User: How can an antibody grip a helical surface where exposed hydrophobic side chains lie among acidic and basic ones? My target is a bacterial EthD domain-containing protein.

Target sequence: MFTMMTVIRKKPEITTEDFRRFMEFDYGPTYVGLPETREYIQHYLSDVMTDGAELPIDAIVKISFDSKEEMMKALQADSYKKAAKMREEFMRETSVGIHSAVVDKTLRLV

Starting antibody Fv: VH: QVQLQQSGPELVKPGASVKISCKASGYSLTLFDMSWVKQRPGEGPEWIGRIDPFEDKISSTGKFKDKATLTADKSSNTAYIHLSSLTSEDSAVYFCARVTGLELLLYWGQGTTLTVSS VL: DIQMTQSPASLSASVGEAVTITCRLSENTKDNLAWYQQKQGKSPQLLVYRASNLLEGVPSRFSGSGSGTQFSLKINSLQPEDFGTYYCQHSSKDPFTFGGGTKLEIK

In silico complex, binder last:
Amino acid sequence: MFTMMTVIRKKPEITTEDFRRFMEFDYGPTYVGLPETREYIQHYLSDVMTDGAELPIDAIVKISFDSKEEMMKALQADSYKKAAKMREEFMRETSVGIHSAVVDKTLRLV
Amino acid sequence: QVQLQQSGPELVKPGASVKISCKASGYSLTLFDMSWVKQRPGEGPEWIGRIDPFEDKISSTGKFKDKATLTADKSSNTAYIHLSSLTSEDSAVYFCARVTGLELLLYWGQGTTLTVSS
Amino acid sequence: DIQMTQSPASLSASVGEAVTITCRLSENTKDNLAWYQQKQGKSPQLLVYRASNLLEGVPSRFSGSGSGTQFSLKINSLQPEDFGTYYCQHSSKDPFTFGGGTKLEIK
């Protein structure tokens, strides 16, 4: 199982309501529709920020594939190319907005 | 904020043609299909068809094949419906509605009233 | 084309009552069934999608149910703002089609 977590921050001109509609109805289907996708979960967040620490996180997304090779195959799909364009329109740029990481280990302690 | 702004009401004579616009804001028109819906007074909505602005592909009902032409202008982020050979049966409100990734009509224009009158 | 039979065509009810609207389809749409509310002079507004999912912001007194070829919209404890016309719609294939509508009026 090859799993990634992505932190997402919306563009400031987009409301939380509009962003969540976009994530559910437009963005999510581009990944759920990939034949390689094994798990896809969106977490919508309401953040409590300490003063001046960091910008609010609007969503965290988990996606899983059978392997890194299957993930790389999925990135060639037209729907993924549409998802990339959607990110440019609705999300802050990677320097402040999108951070993706591989999940090396998951521990369930309860 | 996805918004669809349609052109204003039209009053035209039988036999004329009309072009109704639907300007999209809050997203690039090329990302999703645009559909059009006709609604006569006191009647339910009737789906006309859709255009895929990315592939310039149109799907419409046979009823509207010779009546309605769907186009999109990517540079102005605007979709159009062109209605030809107008009769009183074409008098209706026309809506644009964007098709979402779940195949839903979530975002609608405000409607354009077309009146065909002698 | 998928034919959609919506019933009743009109319905009179009092504030606080519960009502149920039904939609029967000529073929199975795999639950790609939506419900819309339309106020006079306005565009249709999505309430329920995929038969039972309530759009965020729609009051919880609305609920959708059903599967296969028969679906229902239920409104519990009607409020004054719920009066208008309701439509079912499928989107499983082109063309999309709408039901004939149910006009919900104050008794």

Expert: It has to cover the oily patches without burying charges that lack a partner. The structures and binding effects here come from a prediction model, so they are plausible estimates rather than measurements. Numbering runs sequentially along each chain, not by an antibody scheme.

At the start, the CDR-H3 loop and the light chain surround target Phe25, while CDR-H1 lies against target Lys85 and Met86. This is our first working design.

User: What does tyrosine in place of heavy Phe54 do?

Expert: This CDR-H2 phenylalanine has no steady contact with the target. Predicted binding is about the same, so the change is not kept. The tyrosine only grazes target Lys85, and its hydroxyl apparently adds little.

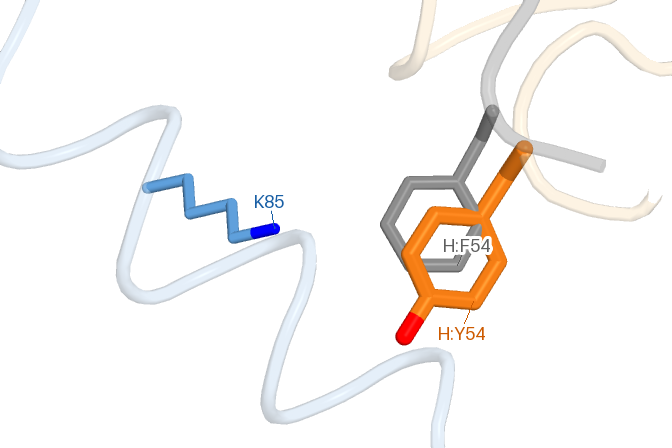
Tyrosine (orange) in place of heavy Phe54 (gray), with target Lys85 in blue. Here and below, any dashes link polar atoms that lie close in one sampled model; some don't hold up in repeat predictions, and the text doesn't count them.

User: And glutamate in place of heavy Ser28?

Expert: Ser28, in CDR-H1, hydrogen-bonds through its backbone to target Glu89. By the model, this design is about as likely to bind, and serine stays. The glutamate forms a salt bridge with target Lys85 but also sits near Glu89, so attraction and repulsion may cancel.

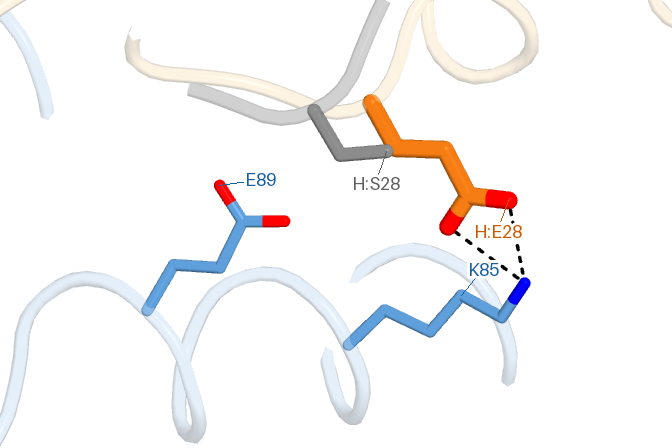
Glutamate in place of heavy Ser28, with target Lys85 and Glu89.

User: What about glutamate in place of heavy Gly101?

Expert: This CDR-H3 glycine makes backbone hydrogen bonds to target Phe25 and Asp26. Predicted binding is stronger, and this becomes the working design. Glutamate keeps both bonds, lies against target Asp26, Pro29, Thr30 and Met86, and meets target Lys82 in a salt bridge. Heavy Leu31 also gains contact with target Glu89. The new side chain probably helps by filling empty space and bringing its charge to a partner.

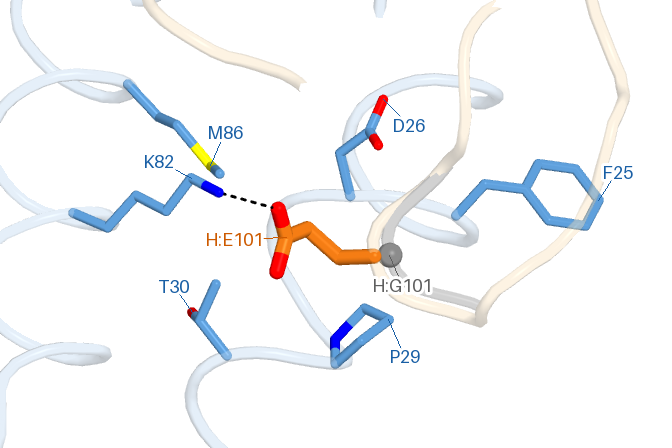
Glutamate in place of heavy Gly101, with target Phe25, Asp26, Pro29 and Lys82.

User: On that background, how does tyrosine in place of heavy Phe54 fare?

Expert: Phe54 now rests against target Lys85. Predicted binding is essentially unchanged, and so is the working design. Tyrosine makes the same contact, suggesting that either ring serves equally.

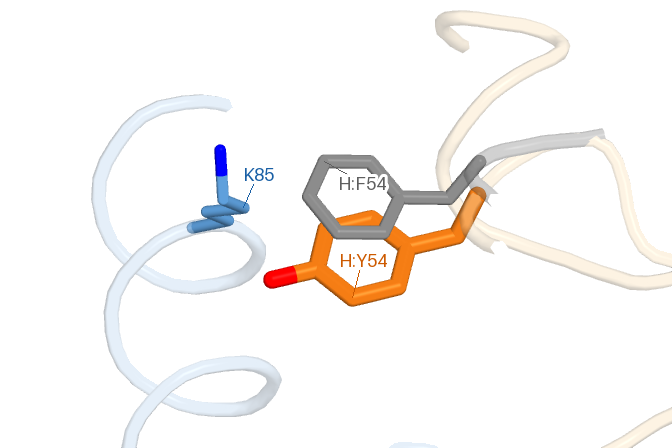
Tyrosine in place of heavy Phe54, beside target Lys85.

User: What happens with aspartate in place of light Lys93?

Expert: This CDR-L3 lysine makes no lasting target contact. The model finds binding about equally likely, and the change is left behind. Aspartate does not reach the target either, so the reversed charge is probably too distant to matter. A backbone hydrogen bond from heavy Gln1 to target Asp18 disappears at no evident cost.

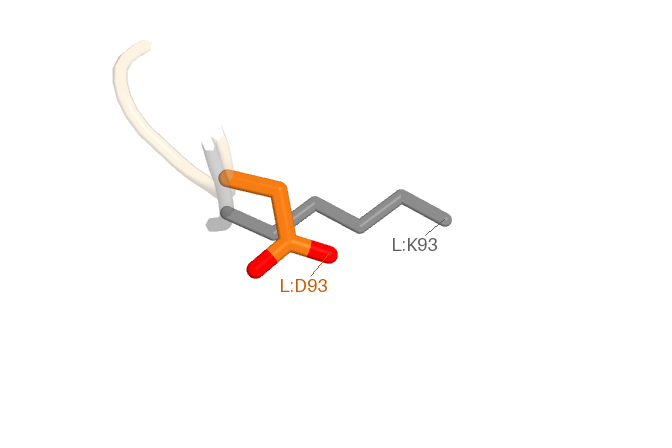
Aspartate in place of light Lys93, with no target residue near enough to draw.

User: And proline in place of heavy Leu102?

Expert: Leu102, in CDR-H3, touches target Phe25 and Pro29, and its backbone hydrogen-bonds to that of Phe25. The design is far less likely to bind, by the model, and is dropped. It has no reliable bound arrangement to inspect. Proline lacks an amide hydrogen and restricts the backbone, so it may break that bond as well as giving up leucine's packing.

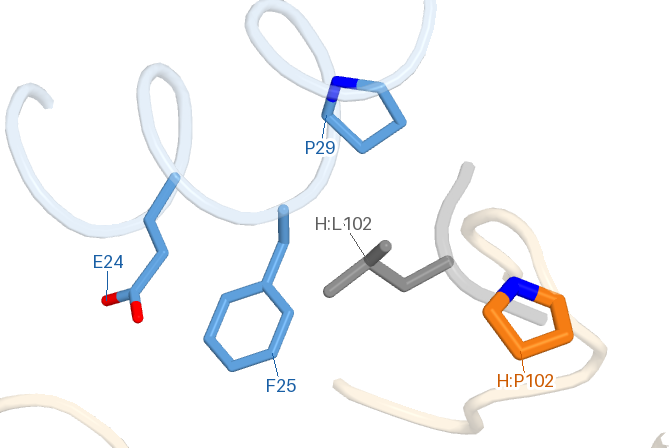
Proline in place of heavy Leu102, with target Glu24, Phe25 and Pro29.

User: How about glycine in place of heavy Thr100?

Expert: Thr100, in the same loop, sits against target Phe25. Predicted binding is much weaker, so threonine stays. The model cannot place the antibody with confidence. Glycine plausibly removes the contact and loosens the stretch of backbone that bonds to the target.

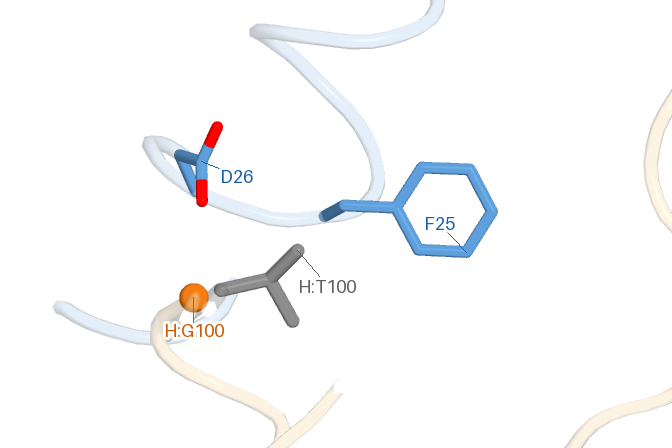
Glycine in place of heavy Thr100, with target Phe25 and Asp26.

User: What does lysine in place of heavy Leu104 do?

Expert: Leu104 is another CDR-H3 residue touching target Phe25. By the model, binding becomes far less likely, and the change is discarded. No dependable complex emerges, but a charged amine is presumably costly to strip of water in the hydrophobic cluster around that ring.

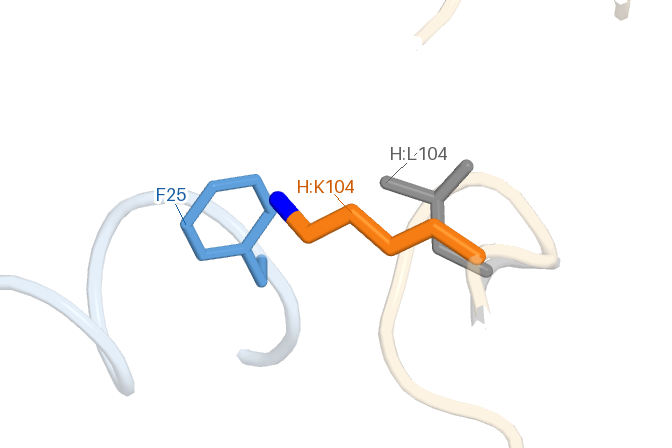
Lysine in place of heavy Leu104, overlaid on the working design's pose, with target Phe25.

User: And asparagine in place of heavy Arg98?

Expert: Arg98, at the base of CDR-H3, forms a salt bridge with target Asp26. Predicted binding weakens, so arginine is retained. Asparagine makes no steady contact, heavy Glu101 now has the like charge of Asp26 close by, and heavy Ser28 loses its bond to target Glu89. New contacts from heavy Val2 to target Asp18 and heavy Leu106 to target Arg21 do not compensate. Arginine probably offsets the negative charge gathered here.

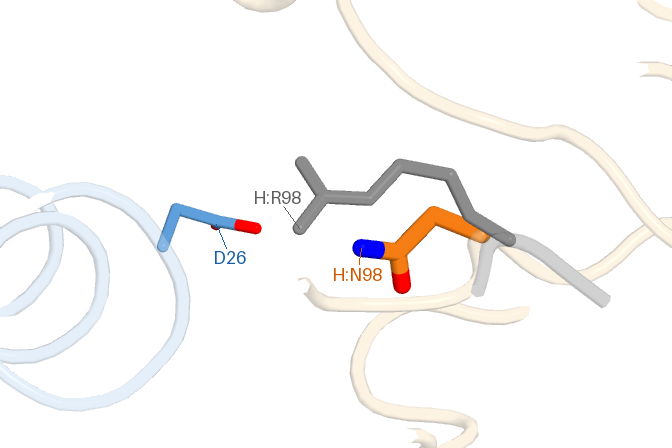
Asparagine in place of heavy Arg98, with target Asp26.

User: What about leucine in place of heavy Gly26?

Expert: This CDR-H1 glycine has no consistent target contact. The design is more likely to bind, by the model, and becomes the working design. Leucine only brushes target Glu13 and Ile14, which hardly explains the gain. Elsewhere, heavy Tyr27 meets target Phe90, and heavy Val2 settles against target Asp18, taking over the backbone hydrogen bond from heavy Gln1. The benefit may come from repositioning these neighbors.

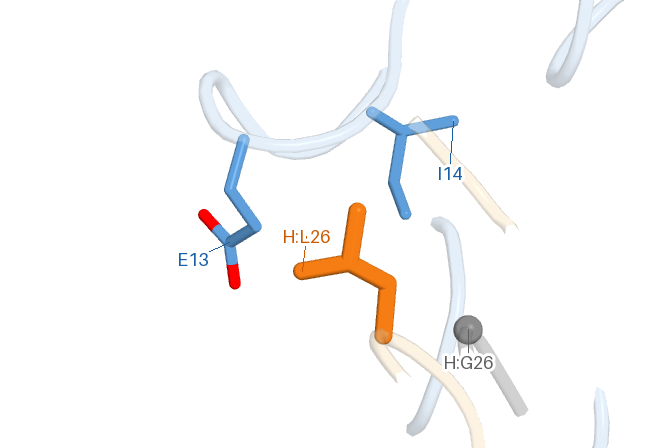
Leucine in place of heavy Gly26, with target Glu13 and Ile14.

User: How does glycine in place of heavy Phe32 fare?

Expert: This CDR-H1 ring lies against target Asp26, Met86 and Phe90. Predicted binding is far weaker, and phenylalanine stays. Glycine just skims target Lys82, and heavy Ser28 loses its bond to target Glu89, though heavy Glu101 picks up target Thr30. Removing the ring likely leaves a gap over a hydrophobic patch.

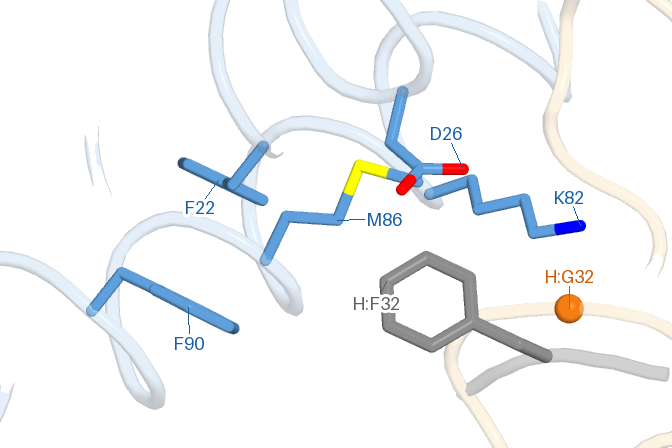
Glycine in place of heavy Phe32, with target Asp26, Lys82, Met86 and Phe90.

User: What happens with glycine back in place of heavy Glu101?

Expert: Glu101 pairs with target Lys82 and touches target Asp26, Pro29 and Met86. The reversal makes binding less likely, by the model, so glutamate remains. Glycine preserves the backbone hydrogen bonds but none of the side-chain contacts. Heavy Val2 also lets go of target Asp18, and heavy Leu106 of target Arg21. This supports the idea that the glutamate side chain itself contributes.

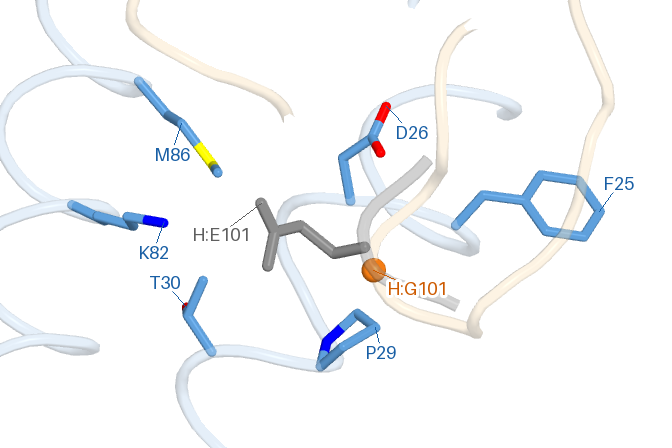
Glycine in place of heavy Glu101, with target Phe25, Asp26, Lys82 and Met86.

User: And tyrosine in place of heavy Phe54 in this working design?

Expert: Here Phe54 makes only glancing contact with target Lys85. Predicted binding holds about level, and the change is not adopted. Tyrosine has no steady contact, so the hydroxyl again seems to find nothing useful.

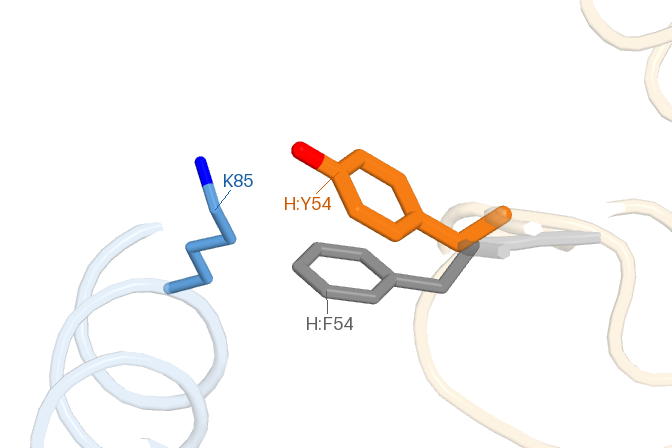
Tyrosine in place of heavy Phe54, shown with target Lys85.

User: What does arginine in place of heavy Phe32 do?

Expert: The phenylalanine covers target Asp26, Met86 and Phe90. Modelled binding is weaker, so the working design stands. Arginine touches Met86 and gives Asp26 both a salt bridge and a hydrogen bond to its backbone. However, it loses Phe90 and approaches the positive target Lys82. Heavy Leu31 shifts from target Lys85 to Lys82, against which heavy Glu101 stops packing. The new polar bonds apparently cannot repay the lost ring and the repulsion.

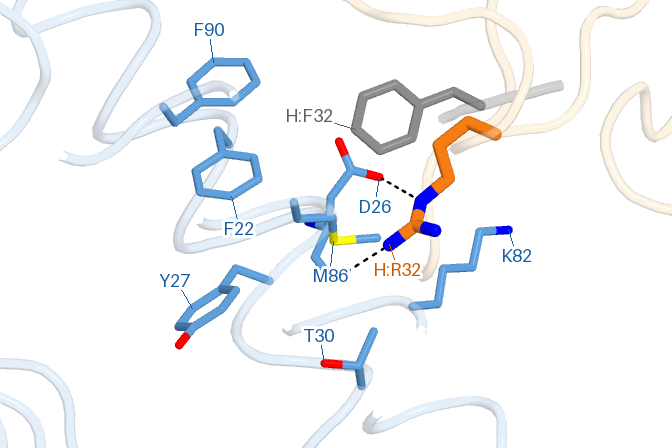
Arginine in place of heavy Phe32, with target Asp26, Lys82, Met86 and Phe90.

User: How about glutamate in place of heavy Phe54?

Expert: The ring scarcely reaches target Lys85. Predicted binding is stronger, making this the working design. Glutamate forms a salt bridge with that lysine. An opposite charge seems to suit this edge of the site better than either aromatic ring.

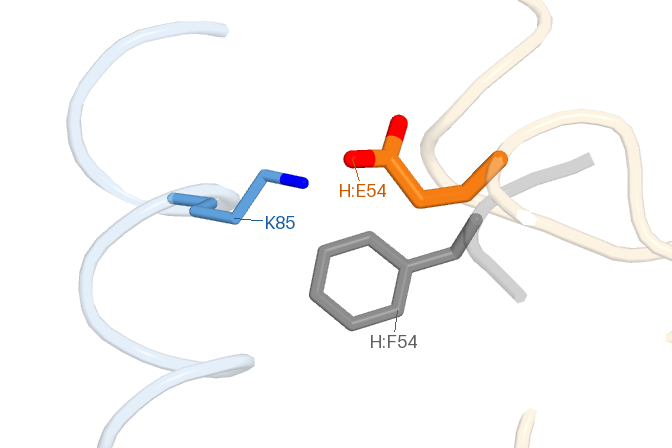
Glutamate in place of heavy Phe54, with target Lys85.

User: And aspartate in place of heavy Thr100?

Expert: Threonine still rests on target Phe25. This design is less likely to bind, by the model, and is set aside. Aspartate keeps the contact but puts a negative charge near target Asp26, which probably repels it.

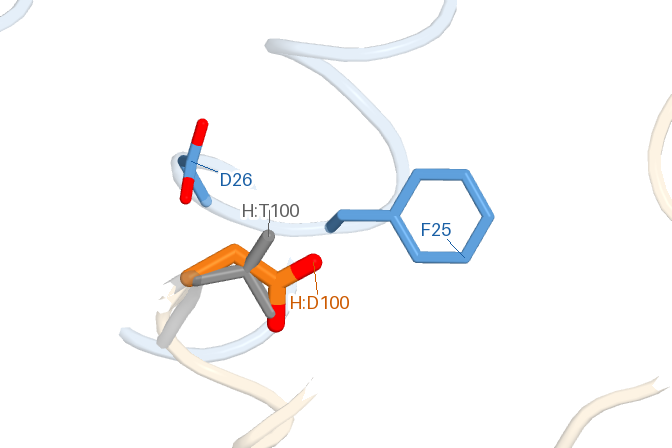
Aspartate in place of heavy Thr100, with target Phe25 and Asp26.

User: What about arginine in place of heavy Thr100?

Expert: The threonine's contact is again target Phe25. Predicted binding is much weaker, so threonine is kept. There is no trustworthy bound structure to explain why. Arginine might be expected to attract target Asp26, but it may simply be too large. With glycine and aspartate also disfavored, the position seems to need a compact, uncharged side chain.

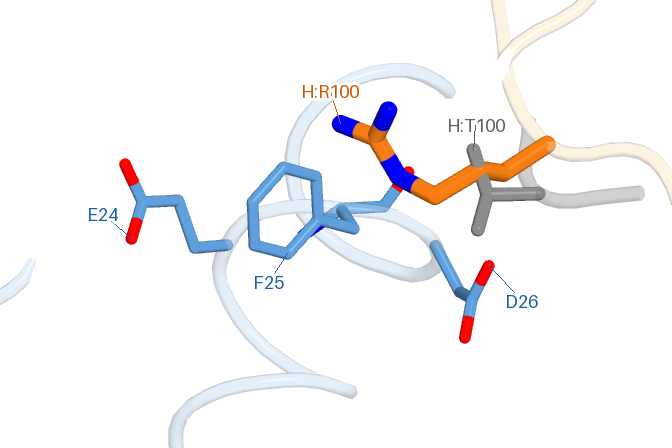
Arginine in place of heavy Thr100, with target Glu24, Phe25 and Asp26.

User: Which design comes out best overall?

Expert: The one with leucine in place of heavy Gly26, glutamate in place of heavy Phe54 and glutamate in place of heavy Gly101. Its predicted binding is far stronger than at the start, and its interface is modelled with confidence.

Final sequence: VH: QVQLQQSGPELVKPGASVKISCKASLYSLTLFDMSWVKQRPGEGPEWIGRIDPEEDKISSTGKFKDKATLTADKSSNTAYIHLSSLTSEDSAVYFCARVTELELLLYWGQGTTLTVSS VL: DIQMTQSPASLSASVGEAVTITCRLSENTKDNLAWYQQKQGKSPQLLVYRASNLLEGVPSRFSGSGSGTQFSLKINSLQPEDFGTYYCQHSSKDPFTFGGGTKLEIK

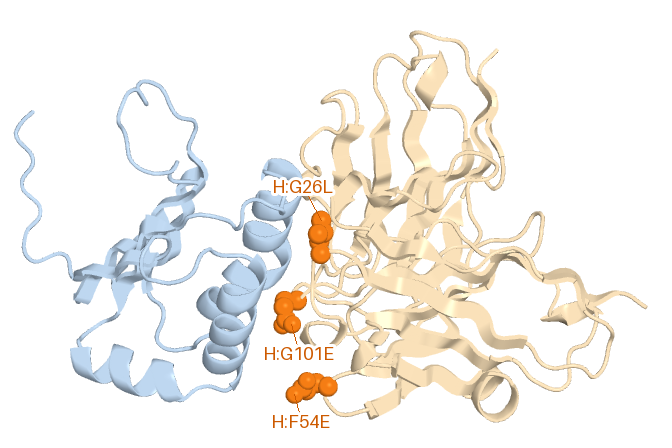
The whole final complex, with the target pale blue, the antibody pale orange and the changed side chains as orange spheres.

User: So what does this target want from a binder?

Expert: The predictions favor an uncharged, largely hydrophobic enclosure for target Phe25, built from heavy Thr100, Leu102, Leu104 and Leu106 with light Tyr49 and Leu55, and secured by backbone hydrogen bonds from heavy positions 101 and 102. They also favor hydrophobic cover for target Met86 and Phe90, supplied by heavy Leu31 and the ring of heavy Phe32. Leucine at heavy position 26 helps, perhaps indirectly.

Around these patches, they favor matched charges: heavy Arg98 with target Asp26, heavy Glu101 with target Lys82, and heavy Glu54 with target Lys85.

They disfavor proline at heavy position 102, lysine at 104, loss of the arginine at 98, and glycine or the tested charges at 32 and 100. A new salt bridge alone is no assurance of stronger predicted binding: at heavy positions 28 and 32, where it comes with a like charge nearby, it brings no gain.